Designing a minibinder against a DUF5655 domain-containing protein

The target is a DUF5655 domain-containing protein from Eubacteriales.

Target sequence: MKRTDQPTSPDTPFFFRDSPLSLPLYLALEERILAELPDTRVRVQKTQISFSNRRNFAFASLLPARRAALRPNPYLTVTVGLGRRLDSLRVDAASEPYPGRWTHHIVIGSAEEIDGELMGWIWEAAEFSAQKR

Starting binder sequence: SLKEILEDIDGPGFELEDDEDGEGSNVAYYIILARVEDLSDEELDELKEKLESKFGDKAKKLKEQLERLKEKRNQ

The two are predicted to dock like this:
Amino acid sequence: MKRTDQPTSPDTPFFFRDSPLSLPLYLALEERILAELPDTRVRVQKTQISFSNRRNFAFASLLPARRAALRPNPYLTVTVGLGRRLDSLRVDAASEPYPGRWTHHIVIGSAEEIDGELMGWIWEAAEFSAQKR
Amino acid sequence: SLKEILEDIDGPGFELEDDEDGEGSNVAYYIILARVEDLSDEELDELKEKLESKFGDKAKKLKEQLERLKEKRNQ
């Protein structure tokens, strides 16, 4: 498994077939994640793209974390799993599906939103996901 | 709002699967959980009926989590 130059799955363009302008936004996110977290596995699923190490720690999707009227065009929903609830206005929605495991959904519309803050949350999610406990 | 949640559930491309092993593998499941925090007990029951109607057994774990939410906030 190549950590720093993992090729993008041929399933990825098909995933974004109904929102093709979201593809460049997704690729910018994927590139940042793989560059900063090279042990990450990427799996393209039917309605989400997952990022994992020991467990899934982040996802990209087009799922409706924000009302349709408030979504930018294009958009991407970034989901991160943490051991704590984030206190940020960037979080469009959050839940605690299992005790001590918080899932946060952040809608982005531009590559500028893939910034140090977002990557820091993804990094924290990856550390949380890598724990054996 | 409940109305907006129901519209998104009925939208194209929304598919629901149970999170069978707790691996955090279903974003649609988690999005519903994240958007229902402000719903009343009555609205949660209405949502549960809609989820059952559209997804049947695939919504089982989500319906259980909606009940957990109701129980947690009434303590």

All structures and outcomes described here are computed predictions, not laboratory measurements.

1. The binder variant Gly13→Asp/Asp18→Glu/Ser25→Asp is predicted to bind better than the starting design. Ser25 hydrogen-bonds through its backbone to target Gln48. Asp25 keeps that bond and adds three target partners: a salt bridge to Arg101, a hydrogen bond to Asn56 and packing against Phe59. Asp13 and Glu18 make no steady target contact, so Asp25 is the likeliest source of the gain. This design becomes the template, the best so far, on which further mutations are made.

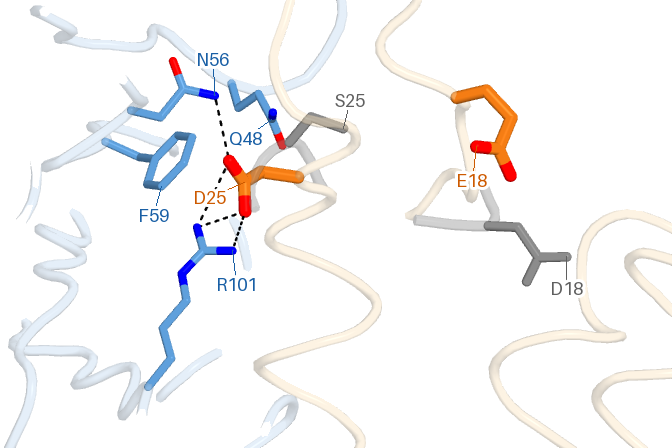
Ser25→Asp and Asp18→Glu, with old side chains in gray, new ones in orange, and target Gln48, Asn56, Phe59 and Arg101 in blue. The close-ups each come from a single predicted structure, whose polar contacts are dashed; the text counts only contacts that most of the models share.

2. Where Glu23→Ser/Asp25→Gly/Arg68→Glu is introduced, predicted affinity drops sharply, and the template stays. The binder adopts a different pose. Gly25 has only a backbone hydrogen bond to target Arg101 in place of the salt bridge, and binder residue 23 moves from target Arg55 to Tyr98. Binder residue 68 has no lasting contact in either form. Losing the Asp25 carboxylate plausibly matters, although the mutations are not separated.

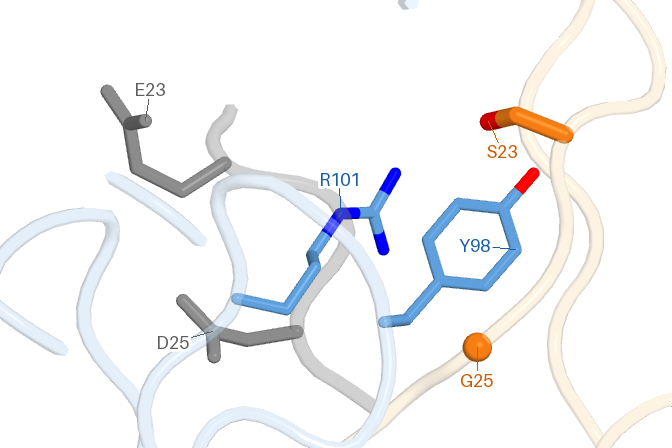
Asp25→Gly and Glu23→Ser near target Tyr98 and Arg101, with the old binder superposed on the new pose.

3. Given Asp25→Ser/Ala28→Glu, the design is expected to fall far short of the template in binding the target. It cannot be placed on the target with confidence. Serine gives up the charge that pairs with target Arg101, but the starting design docks with Ser25. Suspicion therefore falls on binder position 28, where a small alanine against target Leu63 becomes a longer, charged residue poorly suited to a hydrophobic neighbor.

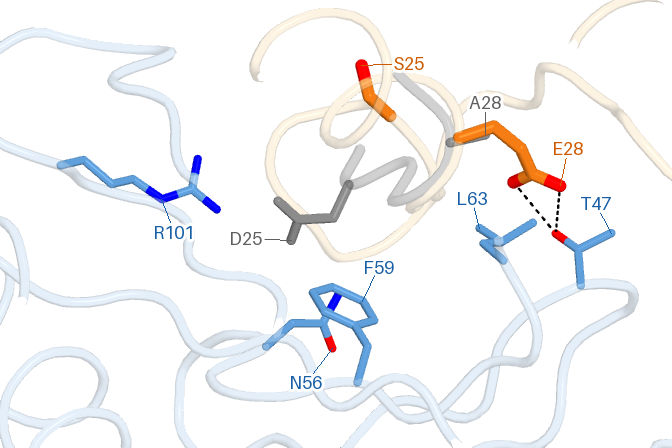
Asp25→Ser and Ala28→Glu with target Asn56, Phe59, Leu63 and Arg101.

4. The Ile5→Leu/Gln65→His variant looks, in the model, like a better binder than the template. Binder Gln65 only grazes target Pro97, whereas His65 rests against it, as flat rings often do with proline. Binder residue 5 makes no steady target contact before or after. The histidine offers the more visible explanation, though an effect of Leu5 within the binder cannot be excluded. Both mutations enter the template.

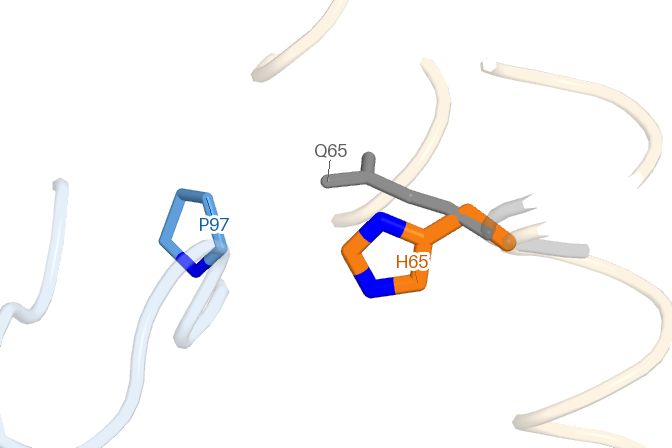
Gln65→His beside target Pro97.

5. Where Ile9→Val/Tyr30→Phe is introduced, computed affinity falls steeply. No reliable pose emerges, and neither mutation is kept. In the template, Ile9 has no regular target contact, while Tyr30 lies against target Pro97, Tyr98 and Thr103 and hydrogen-bonds through its backbone to target Ser95. Phenylalanine could in principle do the same, so these contacts do not explain the result. The missing hydroxyl or altered packing inside the binder may be responsible.

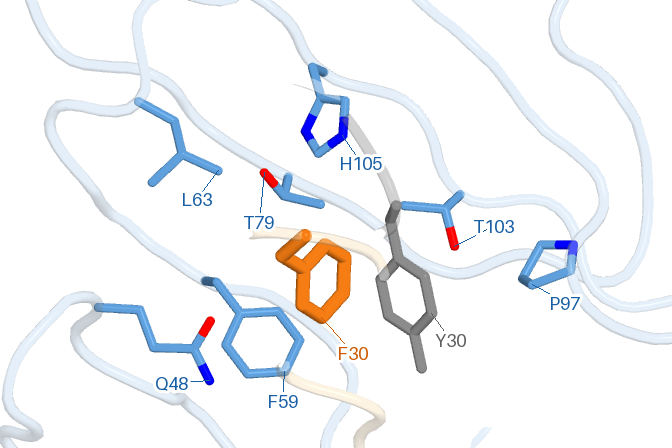
Tyr30→Phe among target residues including Phe59, Pro97, Thr103 and His105.

6. Given Glu20→Asp/Ile31→Tyr, the design is expected to bind about as well as the template, which is retained. Like isoleucine, Tyr31 touches target Leu63, Ala65 and His105; it trades target Pro64 for Ala93 and adds a backbone hydrogen bond to His105. Meanwhile, the shorter Asp20 lets go of target Gln45, and binder Asp8 loses target Pro64 and Arg71. The site seems to accept a larger ring, with gains and losses roughly cancelling.

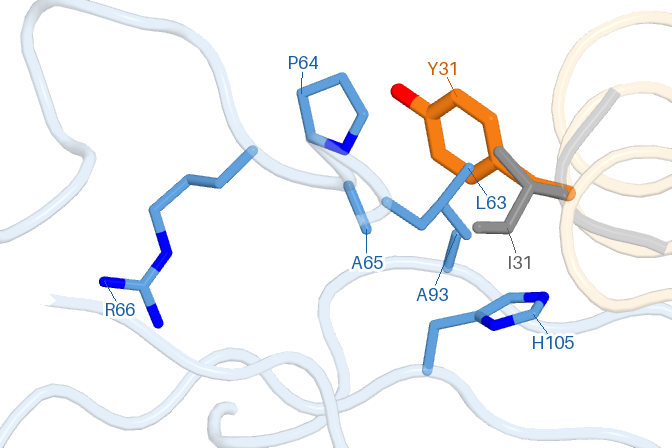
Ile31→Tyr with target Leu63, Pro64, Ala65, Ala93 and His105.

7. The Asp21→Glu/Asp25→Ser variant is modelled as a worse binder than the template and is set aside. Glu21 keeps the charge of aspartate but loses its salt bridge to target Arg43 and hydrogen bond to target Asn56. Ser25 still meets target Gln48 and Phe59, but no longer Asn56 or Arg101. Either loss could contribute, and the one at binder position 25 agrees with the reading of design 1.

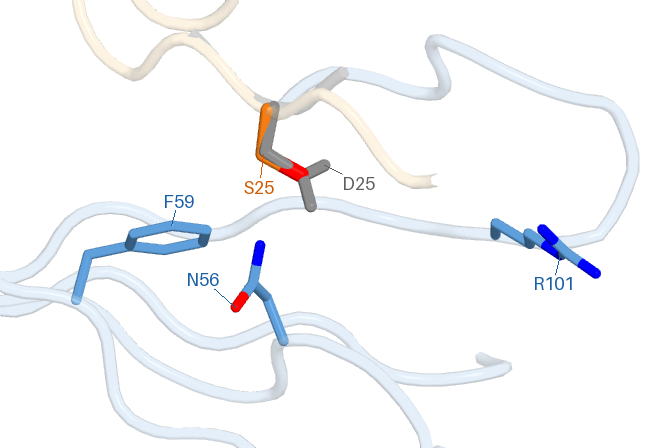
Asp25→Ser beside target Asn56, Phe59 and Arg101.

8. Where Asp8→Ala/Glu20→Asp/Asp21→Asn is introduced, predicted affinity declines, so the template stands. Ala8 still touches target Pro64 but cannot form the salt bridge to target Arg71. Asn21 likewise gives up its bridge to target Arg43, and Asp20 only brushes target Gln45. The lost charge pairs are the natural suspects, but this design cannot show which matters.

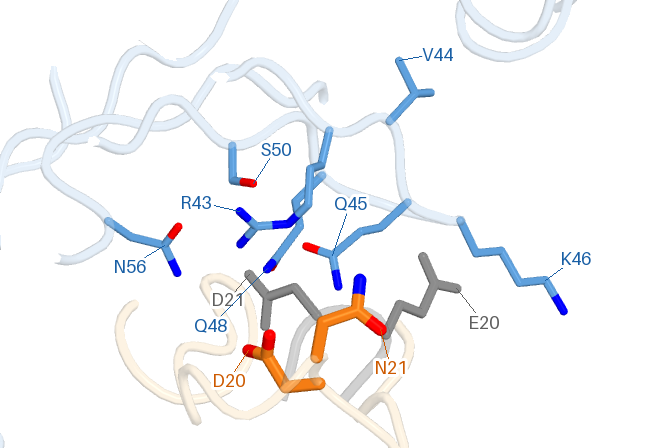
Asp21→Asn and Glu20→Asp near target Arg43, Gln45, Gln48 and Asn56.

9. Given Glu18→Trp/Arg35→Val, the design is expected to bind far more weakly than the template and is dropped. Its position on the target is uncertain. The template's Arg35 hydrogen-bonds to the backbone of target Pro64 and lies against target Ala65, despite the like charge of target Arg71 nearby. Valine's short side chain cannot donate that bond. This is a plausible cause, although a bulky Trp18, at a position without steady target contact, might also disturb the binder's loop.

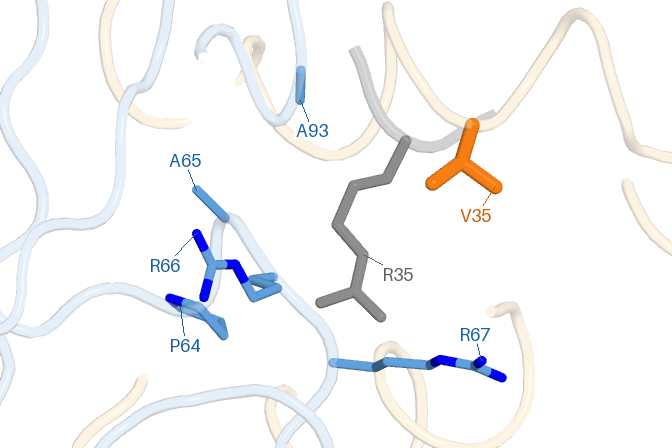
Arg35→Val, superposed on the template's pose, near target Pro64, Ala65, Arg66 and Ala93.

10. The Asp8→Tyr/His65→Ser variant looks, by prediction, like a much worse binder than the template, which remains in place. Tyr8 stays against target Pro64 but forfeits the salt bridge to target Arg71, and Ser65 no longer reaches target Pro97. New hydrogen bonds from binder Glu17 to target Lys46 and Thr47 apparently do not compensate. As in design 8, a neutral residue at binder position 8 accompanies a decline, here perhaps deepened by removing the histidine.

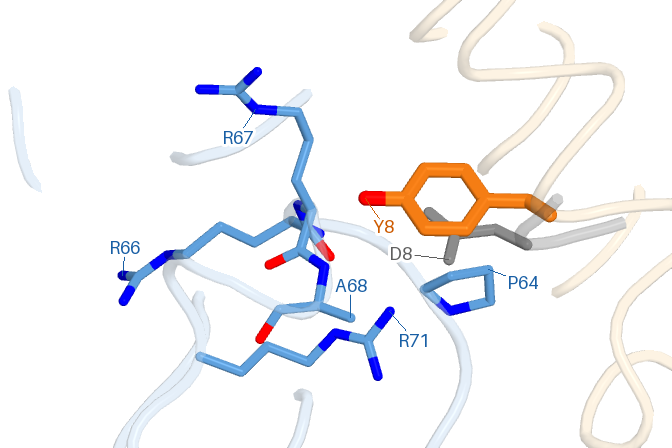
Asp8→Tyr with target Pro64, Arg67, Ala68 and Arg71.

11. Where Asp13→Phe/Arg35→Trp is introduced, modelled affinity plunges, and the mutations are discarded. No dependable pose is found. The template's Asp13 only skims target Thr47, Leu62 and Leu63, so the clearer loss is again the hydrogen bond from binder Arg35 to target Pro64. Together with design 9, this suggests a need for arginine's long, flexible donor, though neither design changes it alone.

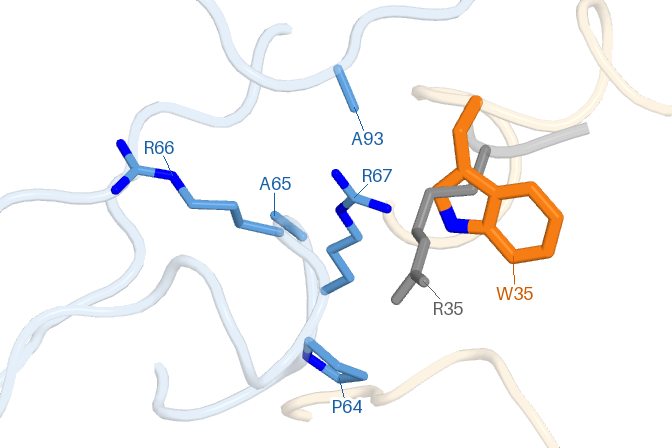
Arg35→Trp, superposed on the template's pose, near target Pro64, Ala65, Arg67 and Ala93.

12. Given Glu18→Asp/Asp21→Asn, the design is expected to roughly equal the template in binding, and the template is unchanged. Binder residue 18 still has no steady partner, and Asn21 loses both the salt bridge to target Arg43 and the hydrogen bond to target Asn56. These contacts thus appear dispensable. By inference, the declines in designs 7 and 8 owe more to the loss of binder Asp25 and Asp8, respectively.

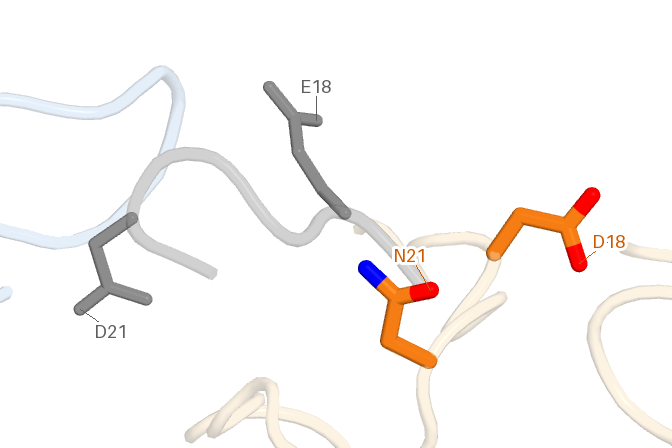
Asp21→Asn and Glu18→Asp, with the old binder superposed on the new pose and no target residue near enough to draw.

13. The Glu20→Ser/Ile31→Met/Ala34→Glu variant is predicted to be a far poorer binder than the template and is not kept. It yields no trustworthy pose. In the template, Glu20 touches target Gln45, Ile31 sits against target Leu63, Pro64, Ala65 and His105, and Ala34 meets target Ala93 and Ala94. Design 6 tolerates other changes at binder positions 20 and 31, so the likeliest difficulty is a charged glutamate in a space suited to a methyl group.

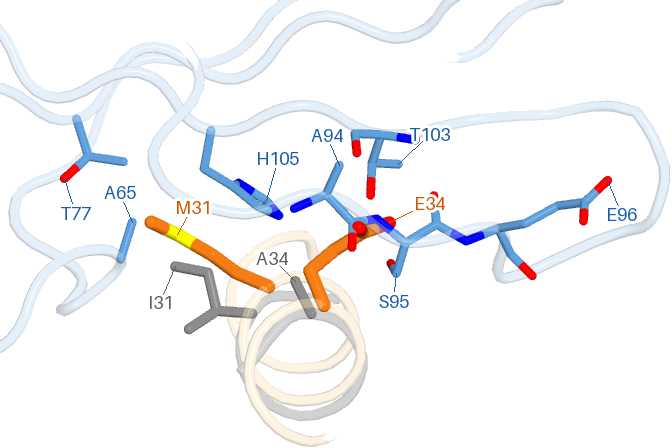
Ile31→Met and Ala34→Glu, superposed on the template's pose, with target Ala65, Ala94, Glu96 and His105.

14. Where Asp21→Phe/Ala34→Glu is introduced, computed affinity falls heavily, leaving the template as it is. Again the binder cannot be placed reliably. Phe21 removes a charge that design 12 suggests is expendable, although its bulk could bring a separate penalty. Glu34 is shared with design 13, which strengthens the inference that the patch at target Ala93 and Ala94 disfavors a large, charged partner.

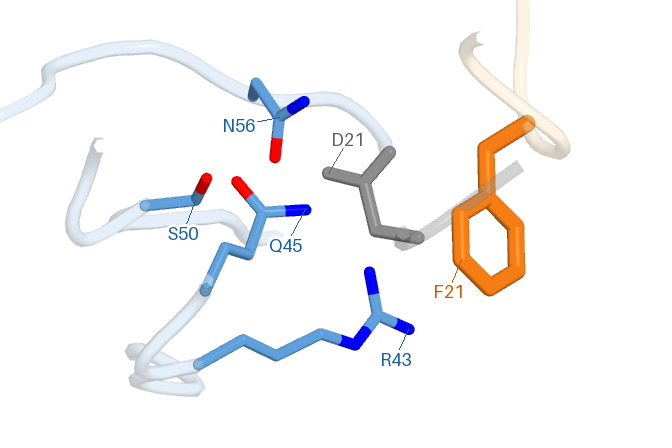
Asp21→Phe, superposed on the template's pose, near target Arg43, Gln45, Ser50 and Asn56.

15. Given Glu15→Gln/Glu18→Asp/Asp25→Ser, the design is expected to fall short of the template in binding and is not adopted. Gln15 touches target Thr47 just as glutamate does, and Asp18 has no steady contact. Ser25 retains target Gln48, Asn56 and Phe59 but lacks the salt bridge to Arg101, while binder Tyr30 parts from target Tyr98, as in design 7. With the hydrogen bonds preserved, charge appears to be the main contribution of Asp25.

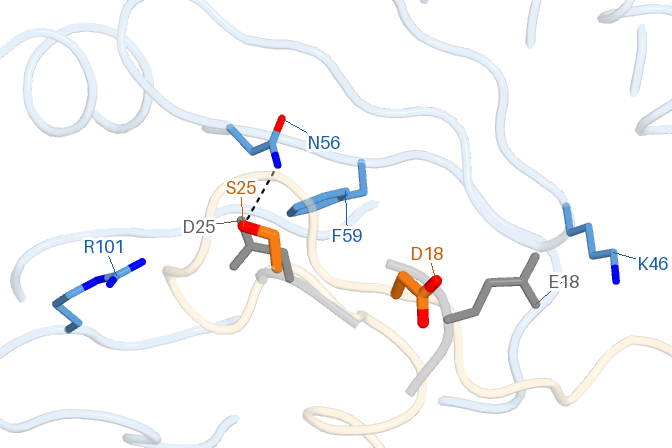
Asp25→Ser and Glu18→Asp with target Lys46, Asn56, Phe59 and Arg101.

16. The Glu15→Asp/Val27→Pro variant looks, in the model, like a better binder than the template and replaces it. Asp15 exchanges contact with target Thr47 for a salt bridge to target Lys46. Pro27 stays against target Gln48 and Phe59 but leaves Leu63, and binder residues 25 and 27 both lose their backbone hydrogen bonds to Gln48. In return, binder Glu17 bonds to the backbone of target Lys46 and Thr47, and binder Asp13 settles against target Leu62. Proline may steady the start of the second helix, but its effect cannot be separated from that of Asp15.

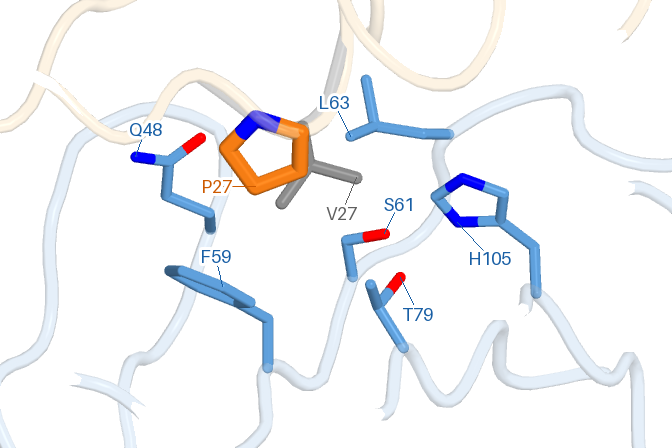
Val27→Pro among target Gln48, Phe59, Leu63 and His105.

Design 16 is the best overall, with a confidently modelled interface and much stronger predicted binding than the starting design. It carries Ile5→Leu/Gly13→Asp/Glu15→Asp/Asp18→Glu/Ser25→Asp/Val27→Pro/Gln65→His.

Final binder sequence: SLKELLEDIDGPDFDLEEDEDGEGDNPAYYIILARVEDLSDEELDELKEKLESKFGDKAKKLKEHLERLKEKRNQ

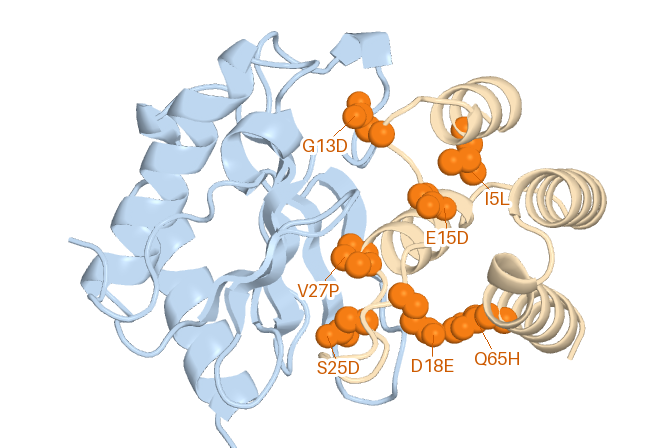
The whole final complex, with the target in pale blue, the binder in pale orange and side chains that differ from the start as orange spheres.

The predictions favor a binder that meets this target's basic residues with well-placed acids. The strongest case is binder Asp25 with target Arg101, followed by binder Asp8 with target Arg71. In the final complex, binder Glu4, Asp15, Asp19 and Glu23 also pair with target Arg67, Lys46, Arg43 and Arg133, respectively. Not every salt bridge counts equally, since the one from binder Asp21 can be lost at no evident cost.

The binder's second helix supplies most of the close packing. Here the predictions favor proline at 27 against target Gln48 and Phe59, small alanines at 28 and 34, tyrosine at 30 against target Pro97, a large hydrophobic or aromatic residue at 31, and arginine at 35 to reach the backbone of target Pro64. Histidine at binder position 65 may help, although its contact with target Pro97 is not evident in the final complex.

The changes the predictions disfavor are glutamate at binder position 28 or 34, a neutral residue at 8 or 25, and replacement of Tyr30 or Arg35. Each of these preferences is inferred from mutations made in combination.